# Substitutions at the interface between a nanobody and oxidoreductase subunit E

## Sequences and site

Target, NAD(P)H-dependent oxidoreductase subunit E from Niameybacter sp. (possibly a single domain): MEVKVCVGSACYVKGSHEVIEELHEFIKMYHLEKQVVLKAAFCLGHCTEAVSVEIDGTVYGVPKEGVKDFFDQQIYRSVRPCK

Starting binder, a 122-residue nanobody: QVQLVESGGGLVQPGGSLRLSCAASGFTSKILDMGWYRQAPGKQRELVARFGFGDATDYADSVKGRFTISGDNAKNTVYLQMNSLKPEDTAVYYCNALTVDEDDGGRLYHYWGQGTQVTVSS

In silico complex, binder last:
Amino acid sequence: MEVKVCVGSACYVKGSHEVIEELHEFIKMYHLEKQVVLKAAFCLGHCTEAVSVEIDGTVYGVPKEGVKDFFDQQIYRSVRPCK
Amino acid sequence: QVQLVESGGGLVQPGGSLRLSCAASGFTSKILDMGWYRQAPGKQRELVARFGFGDATDYADSVKGRFTISGDNAKNTVYLQMNSLKPEDTAVYYCNALTVDEDDGGRLYHYWGQGTQVTVSS
Repeated sequence: MEVKVCVGSACYVKGSHEVIEELHEFIKMYHLEKQVVLKAAFCLGHCTEAVSVEIDGTVYGVPKEGVKDFFDQQIYRSVRPCK
Repeated sequence: QVQLVESGGGLVQPGGSLRLSCAASGFTSKILDMGWYRQAPGKQRELVARFGFGDATDYADSVKGRFTISGDNAKNTVYLQMNSLKPEDTAVYYCNALTVDEDDGGRLYHYWGQGTQVTVSS
């Protein structure tokens, strides 16, 4: 599963590093290093008030305070091999 | 081999100053930013300061006006100048780097140094 996080200067001031750091910590915490990979994006073509994150062509606005909810809803539930 | 090497930690009296350095070596991927975190005993690791290789800086509220982060792009090195040190600044200070590997489809990595002890006491 590829999760692309905008690292352009506009997203940097909105907290893209914090989003990436928290996502890496959650991926490590749940042992998903082999299922989830974070990749840089420099232009996602969407202006948002939050950090732009793309999964499978869908762009989400992720505020730095909402990373856990985003991870739970869009990453963890999608990559669990066992229910 | 990829390394982040911290230096400049030590014991200092309150009101004193220290300068931390973190040198990155062995990186084949692009470094997007570098920064400093700290962890005091019994506390969570917290961001202190971050320096992006686009002139962007970010500071924790508790260190604004006292700490200054700067970078040397030619050496892949970041510095933390810590002035007016307080006992509350006592912690292990960790260097961090965020990188992108363009040969691996733009994959993002975090790297951490070993940490350097900073102790502020009389």

The site comprised a helical face of the target (Y12, H17, I20, E21, H24) and a strand running from V37 to A40, with loop residues V7 and F42 nearby. Initially, nanobody CDR3 formed backbone hydrogen bonds with the strand, while all three CDRs and the framework met the helical face. Below, target residues are marked as such and all others belong to the nanobody, which is numbered sequentially rather than by an antibody scheme.

All structures were computed, and each effect reflects a prediction model's assessment of the interface, not a measurement. Each mutant was made from and compared with the parent sequence, meaning the best design up to that point.

## CDR3, the target strand and the adjoining helix

The first mutant combined R to S at position 50, L to R at position 98, G to L at position 106 and R to K at position 107. It was predicted to bind far worse and could not be placed reliably. R50 had formed a salt bridge with target E21, and L98 had rested against target H17 and I20. Losing the former or putting a charge at the latter may have contributed.

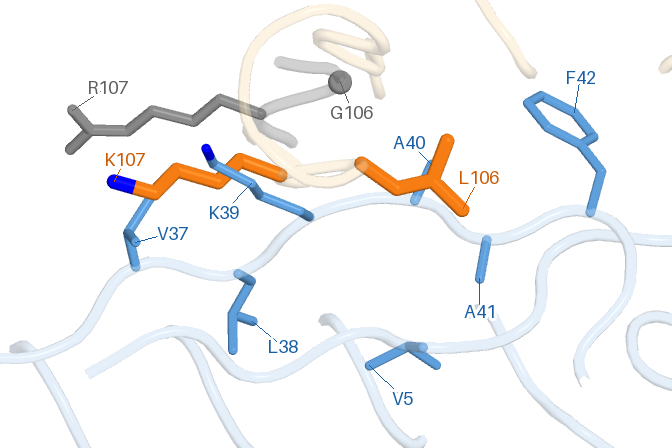
G to L at position 106 and R to K at position 107, overlaid on the parent's pose (old side chains gray, new orange), with target V37 to F42 in blue. The close-ups each come from a single predicted structure, whose polar contacts are dashed; the discussion ignores those that don't recur across predictions.

Substituting G to A at position 105, G to F at position 106 and L to G at position 108 gave a large predicted loss, with no dependable model. L108 had nestled among target I20, L38, K39 and A40, so removing its side chain probably emptied a hydrophobic niche, although this substitution was not isolated.

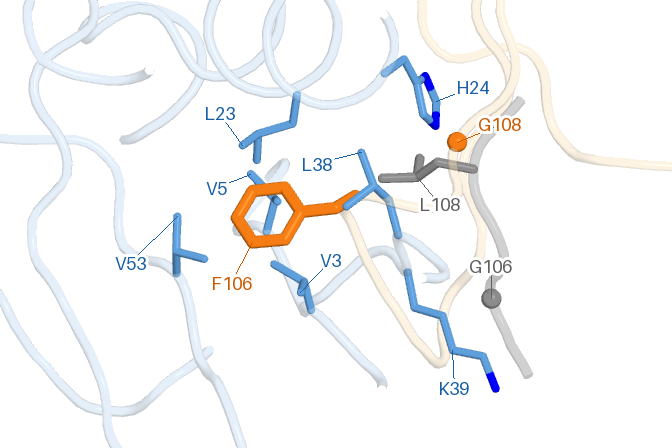
L to G at position 108 and G to F at position 106, overlaid on the parent's pose near target H24, L38 and K39.

L to I at position 98 left predicted binding about the same and was not kept. The isomer preserved packing against target H17 and I20 and reached target E21, while H110 lost its contact with target I20 and its hydrogen bond to target H24.

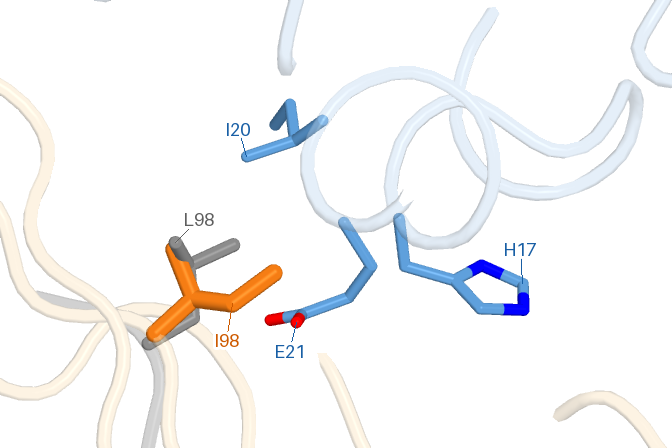
L to I at position 98, with target H17, I20 and E21.

L to K at position 108 was predicted to destabilize the complex greatly. No trustworthy pose emerged, but this single substitution suggested that the niche between target helix and strand needed a nonpolar occupant, since burying lysine's charge is costly.

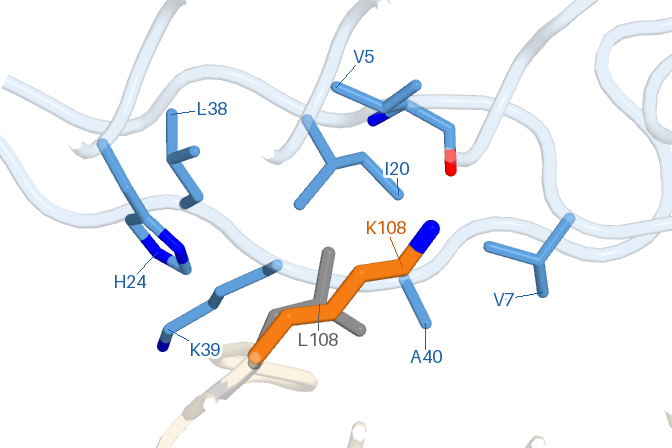
L to K at position 108, overlaid on the parent's pose near target I20, L38 and A40.

A mutant with A to V at position 56, L to V at position 98 and H to G at position 110 was predicted to bind comparably and was set aside. V56 still touched target Y12, and V98 target I20. G110 gave up the histidine's hydrogen bonds to target H17 and H24, which therefore appeared dispensable.

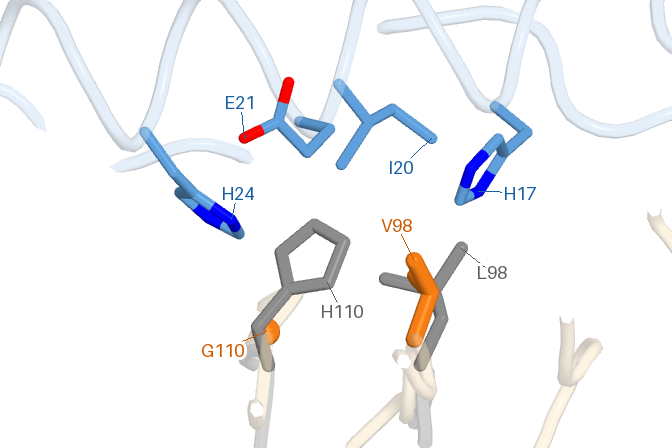
H to G at position 110 and L to V at position 98, with target H17, I20 and H24.

Together, R to N at position 50, A to S at position 56, N to H at position 96 and R to K at position 107 were expected to reduce affinity sharply. R50 had hydrogen-bonded to target H17 and N96 had grazed it, so that histidine's surroundings may have been disturbed. The model was too uncertain to establish a cause.

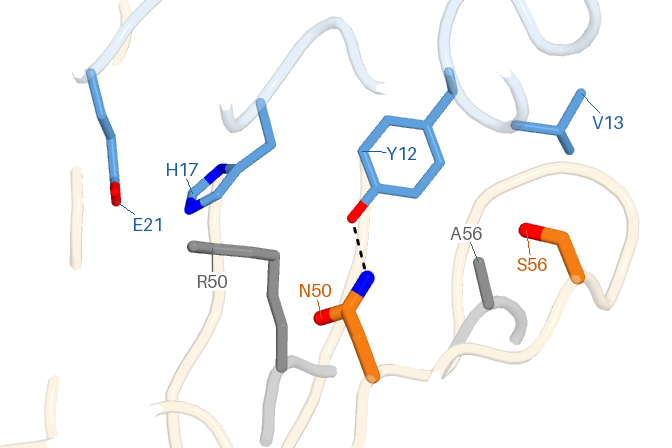
R to N at position 50 and A to S at position 56, with target Y12, H17 and E21.

## CDR1 and the flanks of CDR3

L to M at position 32 was neutral in the prediction. Both flexible, nonpolar side chains lay against target V7, and leucine was retained.

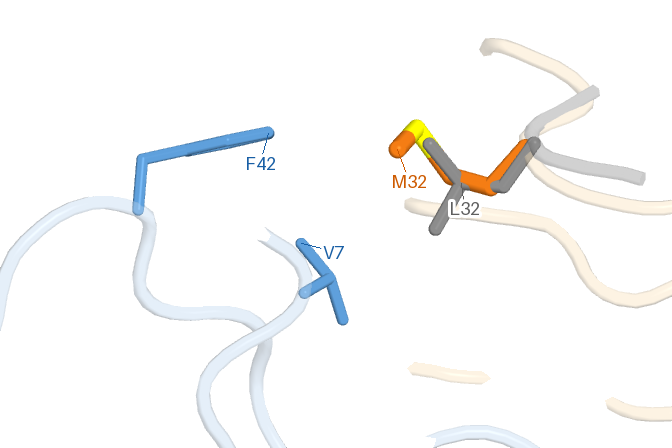
L to M at position 32, with target V7 and F42.

Y to E at position 109 made no appreciable difference to expected affinity and was dropped. Either residue only brushed target H24, which probably explained why a charge was tolerated immediately beside L108.

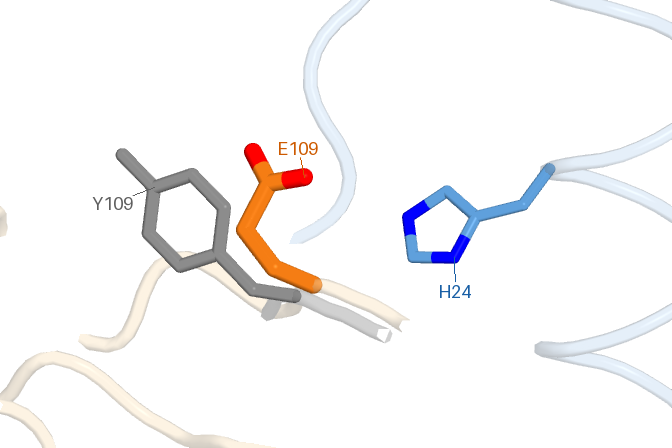
Y to E at position 109, with target H24.

With D to L at position 33, predicted binding held level, and the starting design remained the parent sequence. Leucine kept the packing against target Y12 and H17 but lost the hydrogen bond to the latter, suggesting that the carboxylate offered little net benefit.

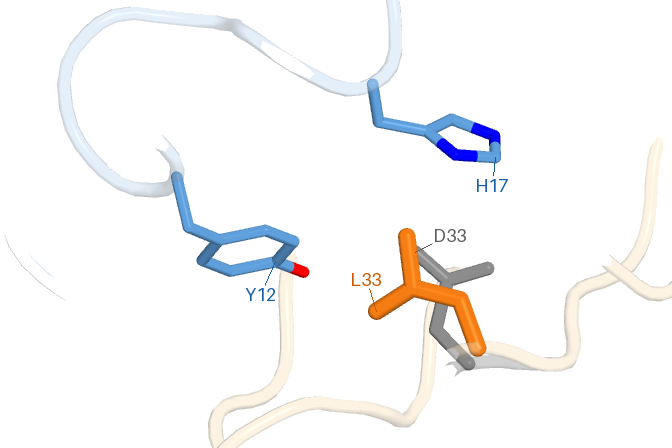
D to L at position 33, with target Y12 and H17.

The combination of G to T at position 52, G to Y at position 106 and H to V at position 110 was predicted to bind better and became the parent sequence. Y106 preserved the backbone hydrogen bond to target A40 and added packing against target A40 and F42. V110 touched only target H24, T52 remained marginal to target Y12, and R45 lost its salt bridge with target E25. The new aromatic contact was a plausible source of the gain, but no substitution was tested alone.

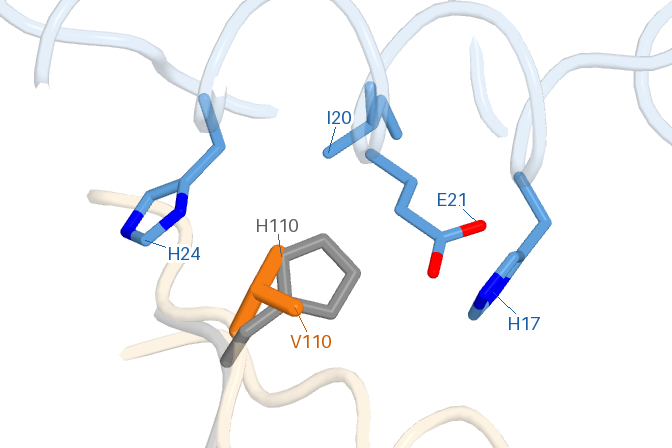
H to V at position 110, with target H17, I20, E21 and H24.

## The helical face and its surroundings

D to A at position 33, T to P at position 52 and V to T at position 110 brought neither a predicted gain nor a loss and were not adopted. A33 gave up the hydrogen bond to target H17, whereas P52 leaned on target Y12 and T110 hydrogen-bonded to target H24. These effects may have cancelled, or each may have been small.

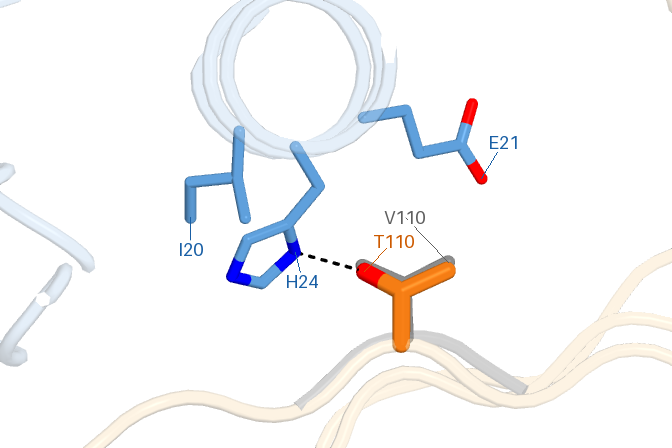
V to T at position 110, with target I20, E21 and H24.

L to F at position 32, R to L at position 50 and L to R at position 98 were predicted to diminish binding severely, leaving no credible pose. Both mutants carrying R98 had now fared badly, consistent with a poor fit for a long, charged residue beside target I20, although both carried other substitutions.

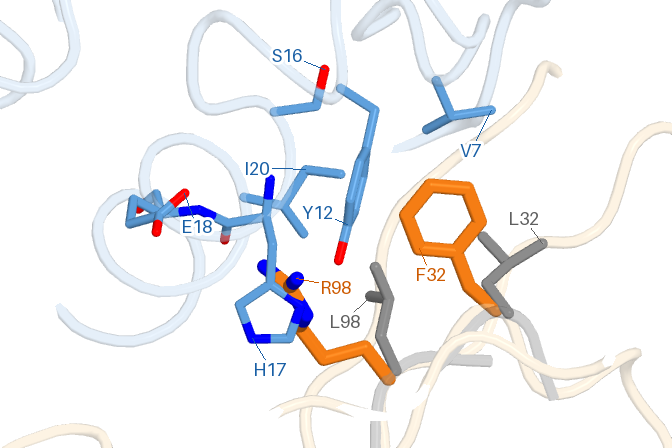
L to R at position 98 and L to F at position 32, overlaid on the parent's pose near target V7, H17 and I20.

A mutant bearing L to A at position 32, R to N at position 50, A to N at position 56 and V to P at position 110 roughly matched the parent sequence in predicted binding and was not kept. A32 made no lasting contact, both asparagines met target Y12, and P110 stayed against target H24. N50 also touched target H17, so arginine was apparently not essential there.

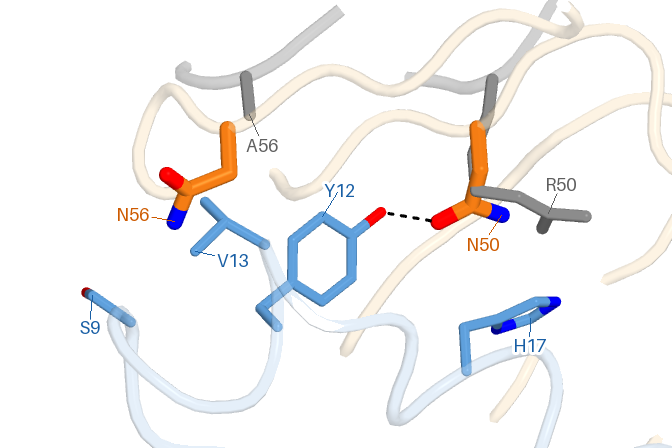
R to N at position 50 and A to N at position 56, with target Y12, V13 and H17.

Alone, D to A at position 33 left expected affinity essentially unchanged, and aspartate stayed. Alanine scarcely reached target H17, again implying that the hydrogen bond was worth little.

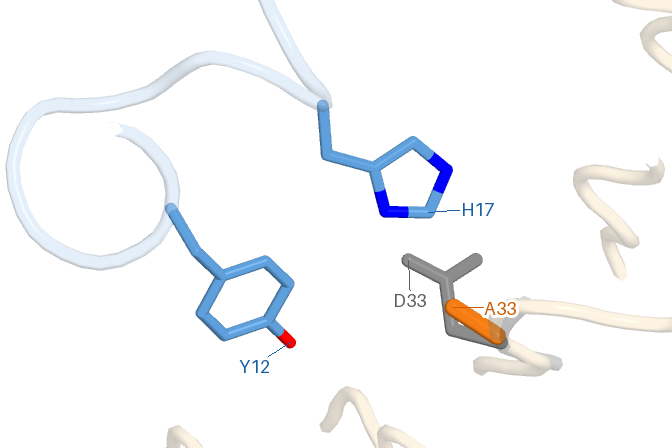
D to A at position 33, with target Y12 and H17.

R to Q at position 107 had no clear predicted effect and was not carried forward. Both residues lay against target V37, a contact that apparently needed no positive charge.

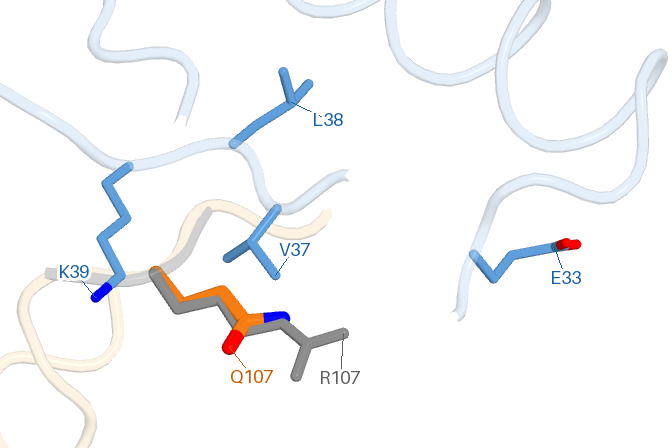
R to Q at position 107, with target V37, L38 and K39.

R to F at position 50 was predicted to boost binding and entered the parent sequence. By this stage R50 only packed against target H17, without its original salt bridge. Phenylalanine engaged both target Y12 and H17, and framework Y37 gained packing against target H17 and E21. A neutral aromatic ring probably suited the two target rings better than arginine did.

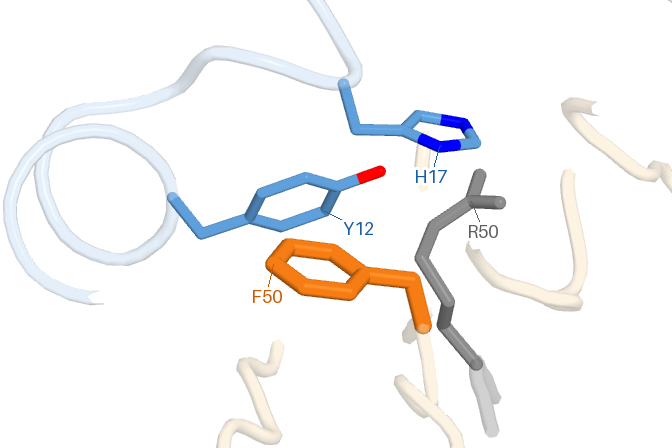
R to F at position 50, with target Y12 and H17.

F to S at position 53 did not noticeably alter predicted binding, and phenylalanine was retained. Neither residue made a persistent contact with the target.

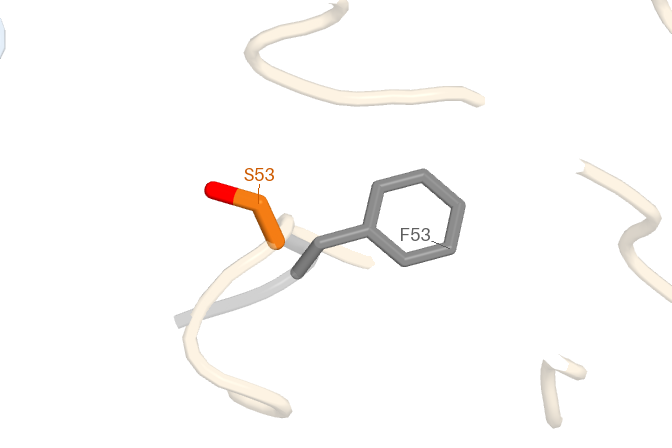
F to S at position 53, with no target residue close enough to be drawn.

In the parent sequence containing F50, D to A at position 33 was expected to enhance affinity and was adopted. Alanine gave up hydrogen bonds to target Y12 and H17 but still touched the former, while framework L47 gained contact with the latter. The same substitution had been neutral with R50, so its benefit depended on position 50. Possibly arginine had offset the aspartate's charge, which became a liability in the more hydrophobic setting.

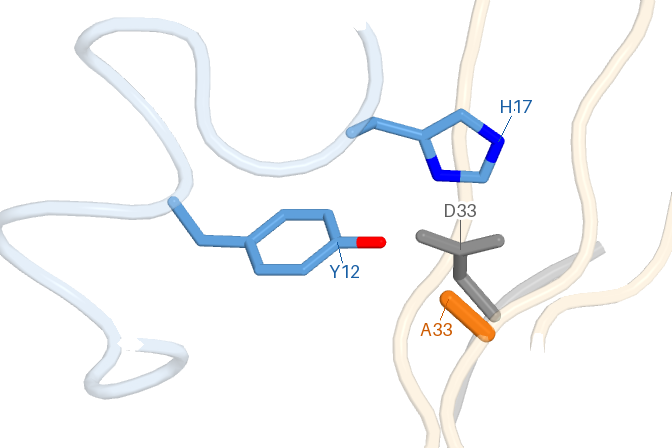
D to A at position 33, with target Y12 and H17.

L to V at position 32, D to G at position 55, D to G at position 58 and L to I at position 98 yielded a predicted gain and were kept. The contacts did not explain it: V32 drew back from target V7, neither glycine steadily touched the target, and I98 met target H17 and I20 as leucine had. Removing negative charge may have helped, since D58 had lain near target E18 in the starting design.

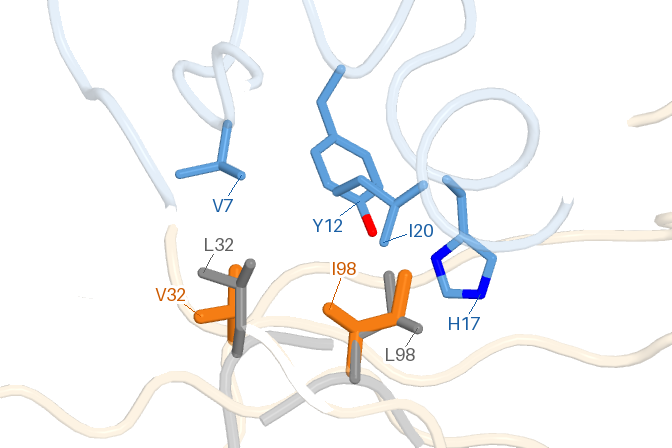
L to I at position 98 and L to V at position 32, with target V7, H17 and I20.

## The interface as a whole

That mutant was the best design overall. Its interface was modelled with confidence, and it was predicted to bind far better than the starting nanobody.

Final sequence: QVQLVESGGGLVQPGGSLRLSCAASGFTSKIVAMGWYRQAPGKQRELVAFFTFGGATGYADSVKGRFTISGDNAKNTVYLQMNSLKPEDTAVYYCNAITVDEDDGYRLYVYWGQGTQVTVSS

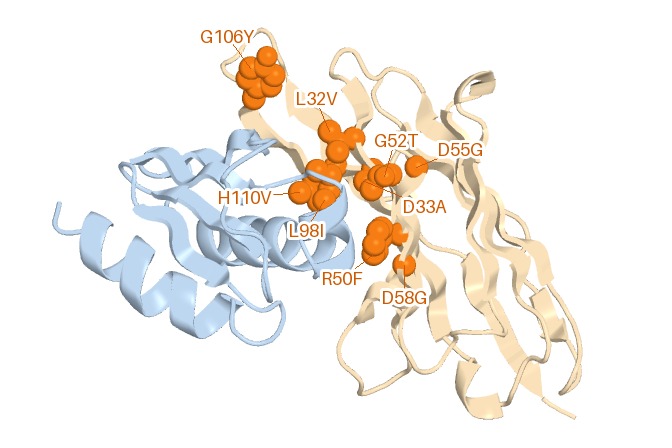
The final complex, with the target pale blue, the nanobody pale orange and side chains that differ from the start as orange spheres.

Along the target strand, the predictions favored backbone hydrogen bonds from positions 106 and 108 to target A40 and L38, with leucine at position 108 filling the niche beside target I20. Tyrosine at position 106, against target F42, belonged to a favorable combination. On the helical face, they favored phenylalanine at position 50 against target Y12 and H17, paired with a small, uncharged alanine at position 33. Aliphatic residues at position 98 suited target I20, while framework Y37, R45, L47 and W112 covered the patch around target H17, E18 and E21.

Positions 32, 53, 109 and 110 tolerated change, and side-chain hydrogen bonds from positions 33 and 110 appeared expendable. The predictions disfavored lysine at position 108 and aspartate at position 33 once F50 was present. Glycine at position 108 and arginine at position 98 also looked best avoided, although that evidence came only from combined substitutions.